Researcher: The target is a Sphingomonadaceae peptidase: MKSVNPVIAAGLGAFATPLIAATPVSASDETVETSYFEGRWAFAEETCDRPTNWTFDAGGNFQSQDLTGSWQWTEGRLELNLVDQALDEETGEAGGRFQMEGPVQIAGDDQFSFIIEPDSYILKRC

The starting minibinder has 65 residues: QPTVEELKKMSLFELFVELLRAQRRLERRLREVENKGSMDEEDARKIIGAIKLVEDVLEVMEEKR

Co-folded model of the target and the binder:
């Protein structure tokens, strides 16, 4: 048995104004993609040749001096899960694990601030 | 062990790492005393020194904020 749906009623309107599709992305928007962080970054007071420079790789790995671990950019928060690879010179005790997690303030293509109260770390792209 | 003058040359992030290391050293020395059940003068000196380092790092960090 066939079923027939009612035909959509034709609308009567004067002149339809075309709807302007809103652009969802603004060039000045502080939201960034995960790839924004990839690469080498230096603190504002450092040059790009320091062992303390931060490196985020595309595979989610982080490196800075003796710190190694993972990084994630999720819902506007940067998360670092780190291991201090340095051994205590007196005891040989292995380094600890710790997390840094917080919001980020984007300042253009080449600078962000990582906020972990009460501190704020300013990073500049190398 | 860094001096206060060396700490003053460090970035806030470097100081944060030094703070973690100093805290872990203090925890270790306290654990060692707890495990052996006594504290001699050398143990006390090491613990006082570790506390002083934590305090120095915190003070320098506060000055940089």
């Amino acid at each position: 048995m066939k079923s027939v749906n009612p035909v959509i009623a034709a609308g009567l309107g004067a002149f339809a104004t075309p709807l302007i599709a809103a652009t969802p992305v603004s060039a000045s928007d502080e939201t960034v993609e995960t790839s924004y962080f990839e690469g080498r970054w230096a603190f504002a007071e450092e040059t790009c040749d320091r062992p303390t420079n931060w490196t985020f790789d595309a595979g989610g790995n982080f490196q800075s001096q003796d710190l190694t671990g993972s990084w994630q950019w999720t819902e506007g928060r940067l998360e670092l899960n780190l291991v201090d690879q340095a051994l205590d010179e007196e005891t040989g005790e292995a380094g600890g694990r710790f997390q840094m997690e917080g919001p980020v303030q984007i300042a253009g293509d080449d600078q962000f601030s990582f906020i972990i109260e009460p501190d704020s770390y300013i990073l500049k792209r190398c | 062990q860094p001096t206060v003058e060396e700490l003053k040359k460090m970035s806030l992030f470097e100081l944060f790492v030094e703070l973690l290391r100093a805290q872990r050293r203090l925890e270790r020395r306290l654990r060692e005393v707890e495990n052996k059940g006594s504290m001699d003068e050398e143990d006390a000196r090491k613990i006082i020194g570790a506390i002083k380092l934590v305090e120095d790092v915190l003070e320098v960090m506060e000055e940089k904020r």

How does it sit?

Modeller: All structures and effects here come from computation, not experiment. The binder's second helix lays F13, F16, V17 and L20 on a hydrophobic patch formed by target F43, W54, L67, F98, M100 and Y121. Further along, binder R21, R25, R28 and R29 pair with acidic target residues, as does the terminal R65.

Researcher: Binder L12 rests on target Y121, while E41, in the third helix, has no steady partner. Could L12M/E41D boost binding?

Modeller: No, predicted binding stays level. Methionine only grazes target E45, D119 and Y121, and the aspartate finds no partner.

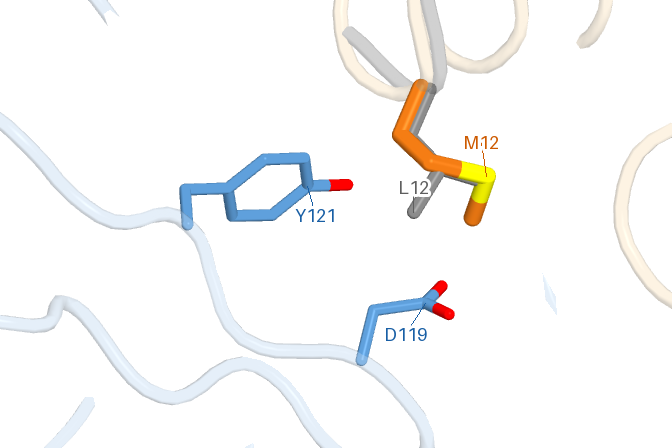
L12M beside target D119 and Y121, with the old side chain gray, the new one orange and target residues blue. In every panel, a dashed line is a polar contact in that particular model; a bond that most other predictions lack is treated as absent in the text.

Researcher: Binder F16 lies against target F98 and M100. Is F16H a gain-of-binding variant?

Modeller: No, it is modelled as neutral. Histidine meets target M100 and I116 and hydrogen-bonds to Y121, perhaps offsetting the lost F98 contact.

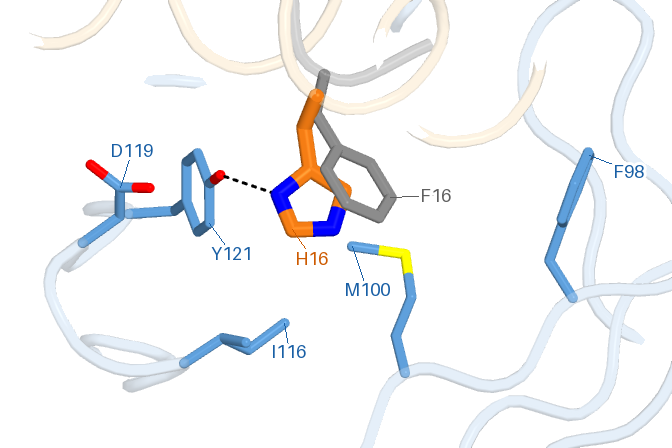
F16H with target F98, M100, I116 and Y121.

Researcher: Binder R25 forms a salt bridge with target D88. What's R25H likely to do?

Modeller: Nothing much, by prediction. Histidine merely brushes target E90, so that bridge seems dispensable in this design.

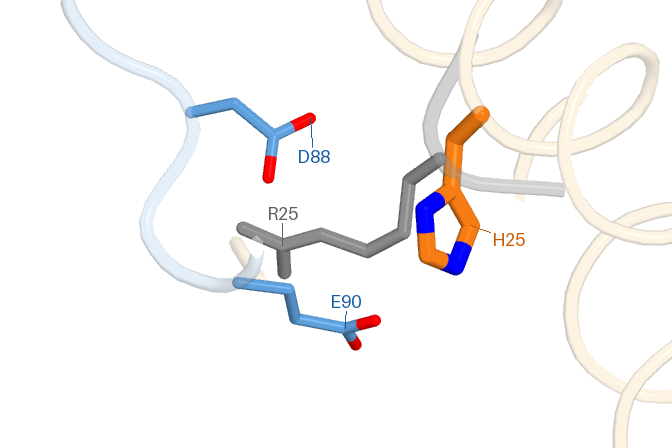
R25H with target D88 and E90.

Researcher: Binder R65 touches target P118 and pairs with D119. Could R65V boost binding?

Modeller: No, it is expected to reduce binding. Valine holds neither contact, probably because it is short and uncharged.

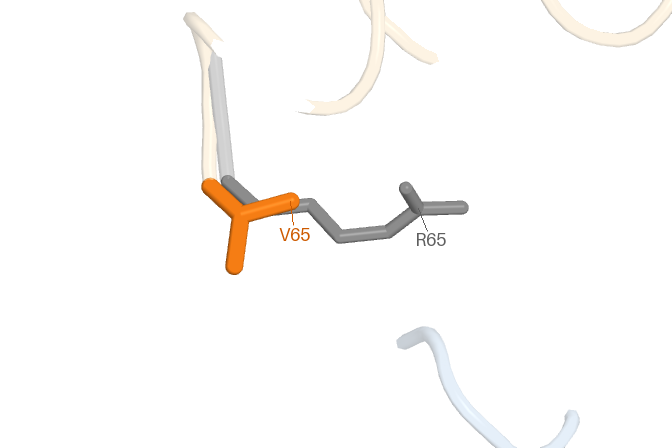
R65V, with no target residue near enough to draw.

Researcher: Binder S11 grazes target F43 and E45, while E14 rests on target T52 near the like-charged E46. Does S11M/E14F gain binding?

Modeller: No, the predicted loss is large, with no reliable placement of the binder. Phenylalanine may crowd the site, but the two effects cannot be separated.

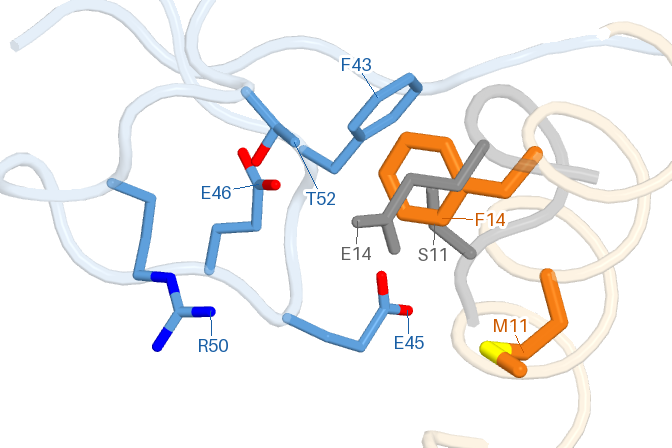
S11M/E14F with target F43, E45, E46 and T52.

Researcher: Binder F13 nestles among target F43, W54, L67, M100 and Y121, and L20 meets target F98. What might F13M/L20V do?

Modeller: Greatly diminish predicted binding. No convincing complex emerges, plausibly because the pair fills the hydrophobic patch less well.

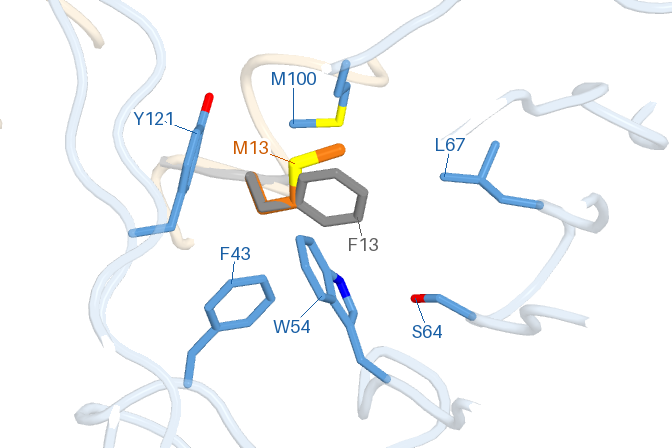
F13M overlaid on the earlier pose, among target F43, W54, L67, M100 and Y121.

Researcher: Could F16L/R65K boost binding, changing the ring on target F98 and M100 and the arginine on target P118 and D119?

Modeller: No, computed binding falls. Leucine meets target Y121, and lysine keeps only the D119 bridge. The binder shifts and its F13 loses target Y121, so disturbed packing may be responsible.

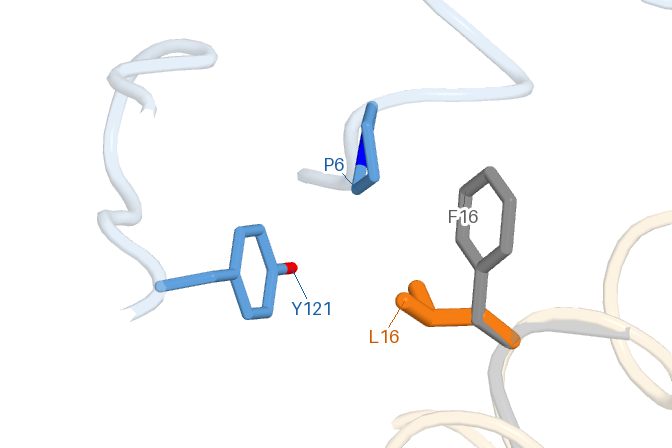
F16L with target P6 and Y121.

Researcher: Binder R31 has no steady target contact. Should R31A count as a gain?

Modeller: No, it is predicted to be neutral. Alanine has no partner either, so little seems to change.

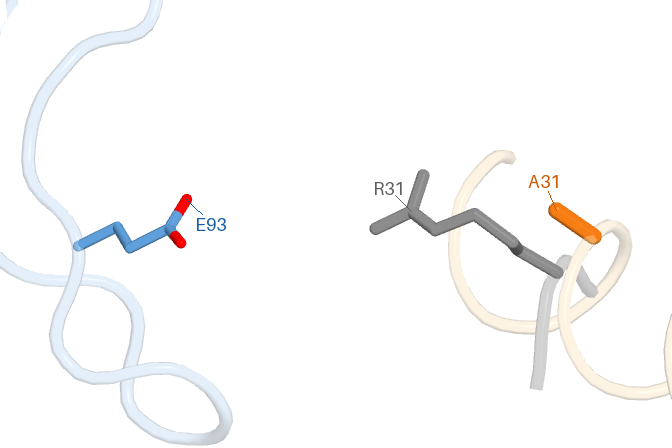
R31A near target E93.

Researcher: Binder R21 bridges target D66 and D84, and R65 bridges target D119. What's R21L/R65K likely to do?

Modeller: Sharply diminish modelled binding, leaving the binder's position uncertain. Leucine cannot pair with the aspartates, a plausible cause, though this variant doesn't isolate it.

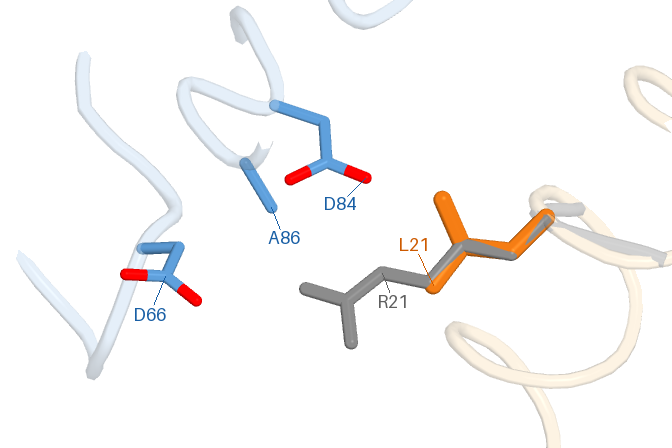
R21L overlaid on the earlier pose, with target D66, D84 and A86.

Researcher: Could R21H alone, at those same two aspartates, boost binding?

Modeller: No, predicted binding weakens. Histidine touches and hydrogen-bonds to target D84, but both salt bridges go, suggesting that reach and positive charge matter here.

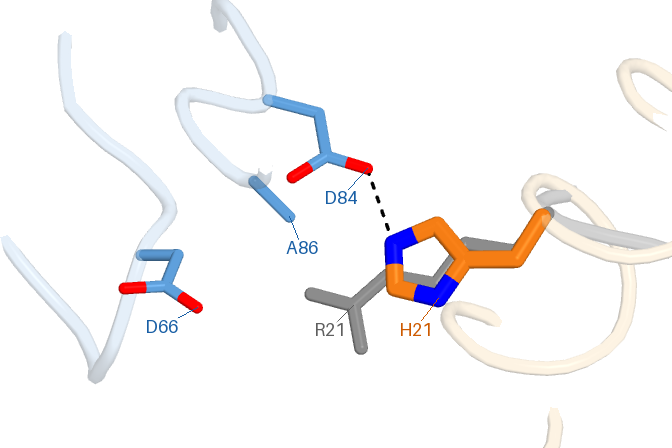
R21H with target D66, D84 and A86.

Researcher: Back to binder L12, on target Y121. Is L12Y a gain?

Modeller: No, the computed effect is neutral. Tyrosine instead lies against target D119 and hydrogen-bonds to it, apparently an even trade.

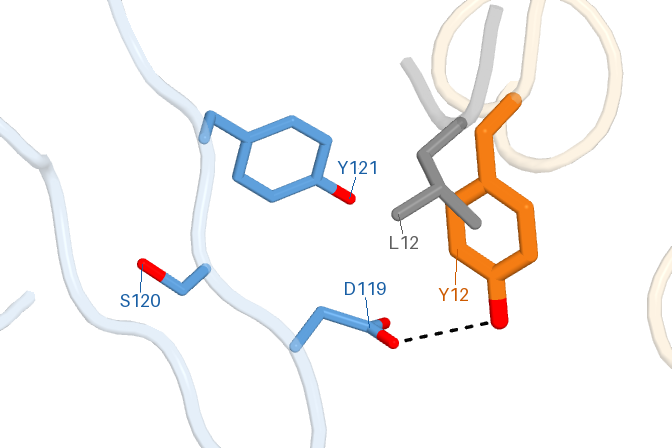
L12Y with target D119, S120 and Y121.

Researcher: What would R31T do at that unpartnered binder arginine?

Modeller: Nothing notable is expected. Threonine makes no lasting contact, although the binder shifts and its R25 gains a bridge to target E90. The start remains the running best.

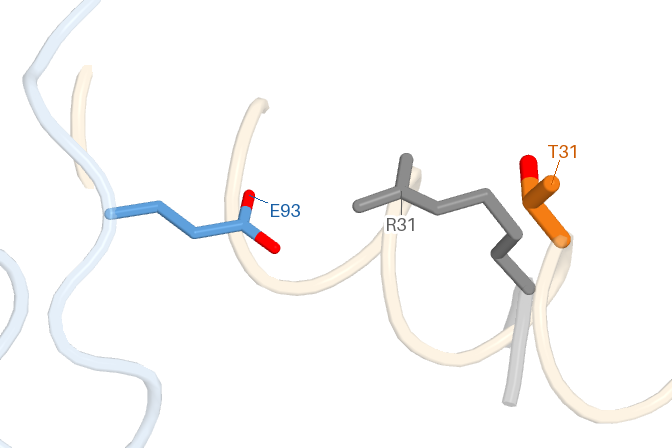
R31T near target E93.

Researcher: Binder E18 has no steady contact, and R29 pairs with target E90. Could E18W/R29Y boost binding?

Modeller: Yes, predicted binding rises, making this the running best. Tyrosine rests on target T91, while tryptophan finds no stable partner. Binder R25 now leans on target E90, and R28 leans on target E93 but loses its D88 bridge. The new packing may help, as may removing a negative charge facing an acidic target, but neither substitution can take sole credit.

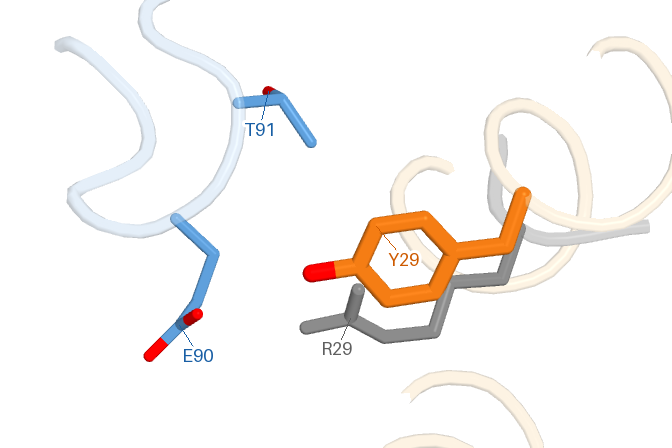
R29Y with target E90 and T91.

Researcher: In that design, binder R25 contacts target D88 and E90, and R65 holds target P118 and D119. Does R25K/R65L gain binding?

Modeller: No, it loses heavily in the prediction. Lysine scarcely reaches target D88, leucine holds nothing, and binder R28 swaps target E93 for D88 and E90. Losing salt bridges at both substituted sites probably adds up.

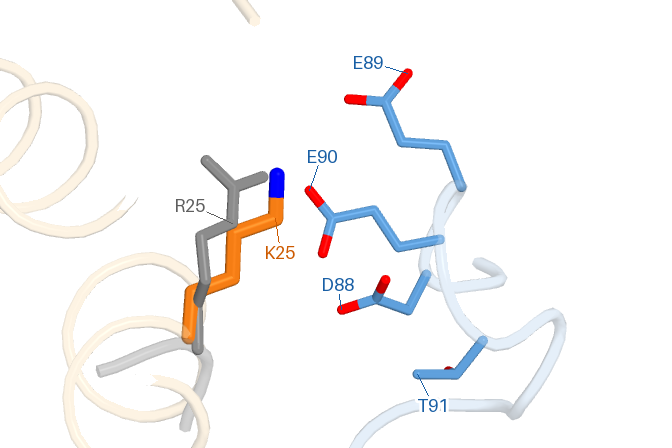
R25K with target D88, E89, E90 and T91.

Researcher: What's R31K/R65M likely to do, replacing the free arginine and the one on target P118 and D119?

Modeller: Diminish modelled binding. Lysine stays unpartnered and methionine only skims target D119, again pointing to the missing terminal bridge.

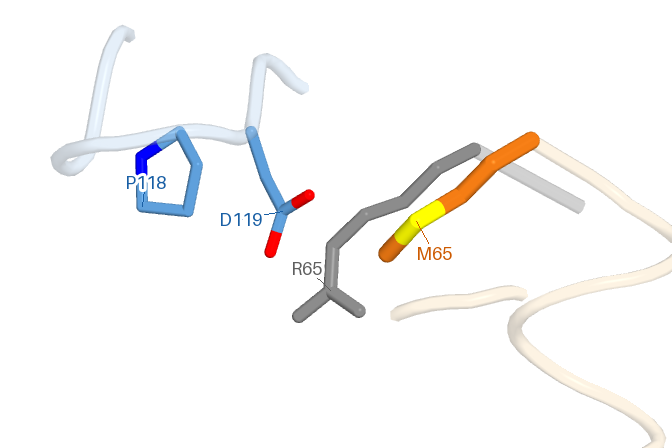
R65M with target P118 and D119.

Researcher: Could R21P, replacing the arginine on target D66 and D84, boost binding?

Modeller: No, predicted binding drops steeply, with no dependable pose. Proline removes the charge and probably distorts the helix too.

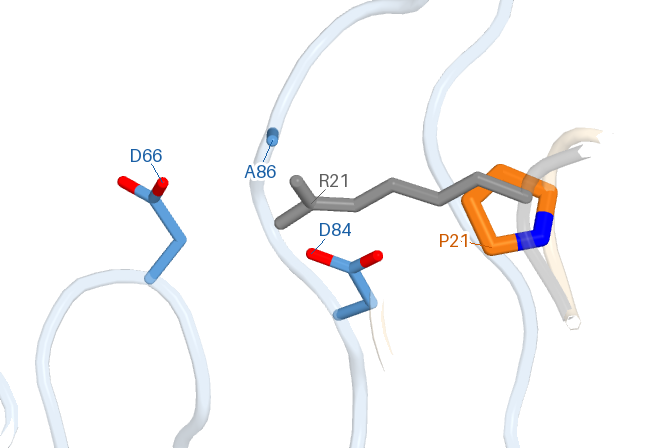
R21P overlaid on the earlier pose, with target D66, D84 and A86.

Researcher: Binder R25 still bridges target D88 and leans on E90. Is R25Y a gain?

Modeller: No, it loses computed binding. Tyrosine sits against target D88 without a charge to offer, while binder R28 picks up that bridge and Y29 touches target E90. Since histidine is tolerated in the starting design, the cost may depend on tyrosine's bulk or the changed neighbours.

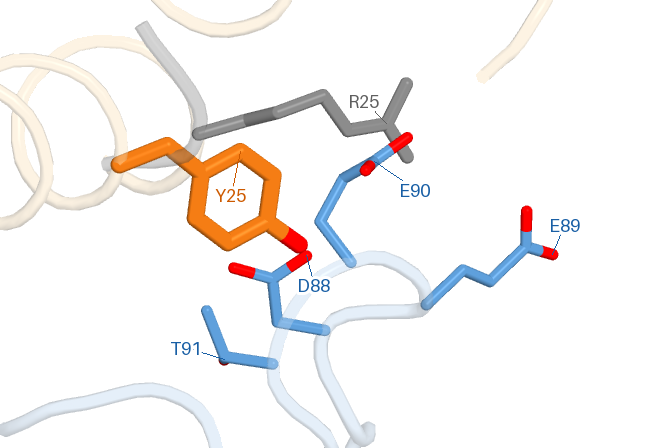
R25Y with target D88, E89, E90 and T91.

Researcher: Binder S11, in a loop, only brushes target F43 and E45. What's S11V likely to do?

Modeller: Enhance predicted binding, so it joins E18W/R29Y in the running best. Valine settles against both residues, and binder L12 gains contact with target D119. A small, branched nonpolar group seems to extend the hydrophobic contact.

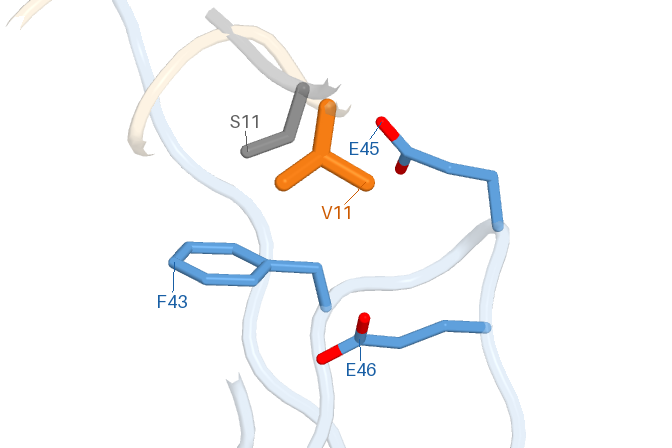
S11V with target F43, E45 and E46.

Researcher: Binder R28 lies against target T91 and E93, forming a salt bridge with the latter. Could R28H boost binding?

Modeller: Yes, modelled binding improves, and the substitution is kept. Histidine touches both without the bridge, while binder R25 gains one to target E90 and V11 reaches target E46. The compact ring may let its neighbours settle better.

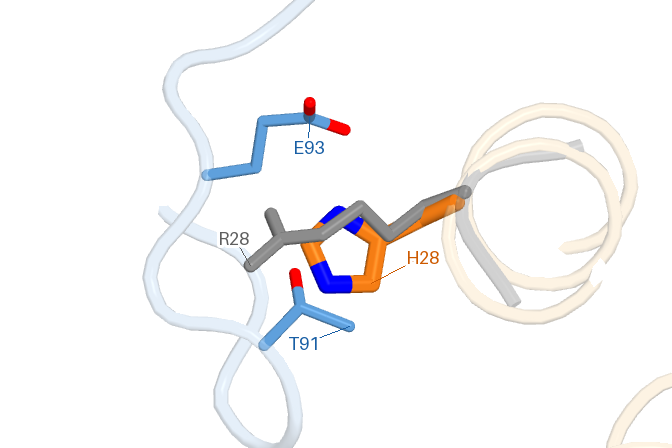
R28H with target T91 and E93.

Researcher: Which design is best overall?

Modeller: S11V/E18W/R28H/Y29's parent substitution R29Y completes a set of four changes, S11V/E18W/R28H/R29Y, with a confidently modelled interface and far better predicted binding than the start: QPTVEELKKMVLFELFVWLLRAQRRLEHYLREVENKGSMDEEDARKIIGAIKLVEDVLEVMEEKR

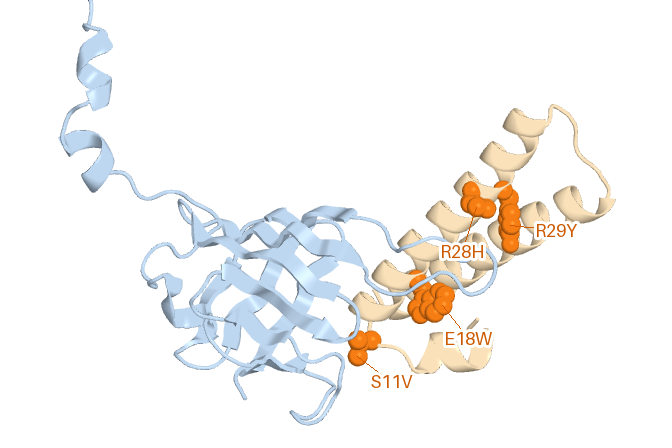
The final complex, with the target pale blue, the binder pale orange and the substituted side chains as orange spheres.

Researcher: What does this target want from a binder?

Modeller: The predictions favor a helix with a hydrophobic face, F13, F16, V17 and L20, over the target's strands, and a small nonpolar V11 at its edge. They favor long, positive side chains at three binder positions: R21 for target D66 and D84, R65 for target D119 and, in the later designs, R25 for target D88 and E90. Beside target T91, rings suit binder positions 28 and 29, though Y29 is only seen together with W18.

Binder positions 12 and 31 tolerate the substitutions tried, although R31 bridges target E93 in the final model, and position 16 accepts histidine. The predictions argue against removing the charge at 21 or 65, putting proline in the contact helix, or using the pairs F13M/L20V, S11M/E14F and F16L/R65K.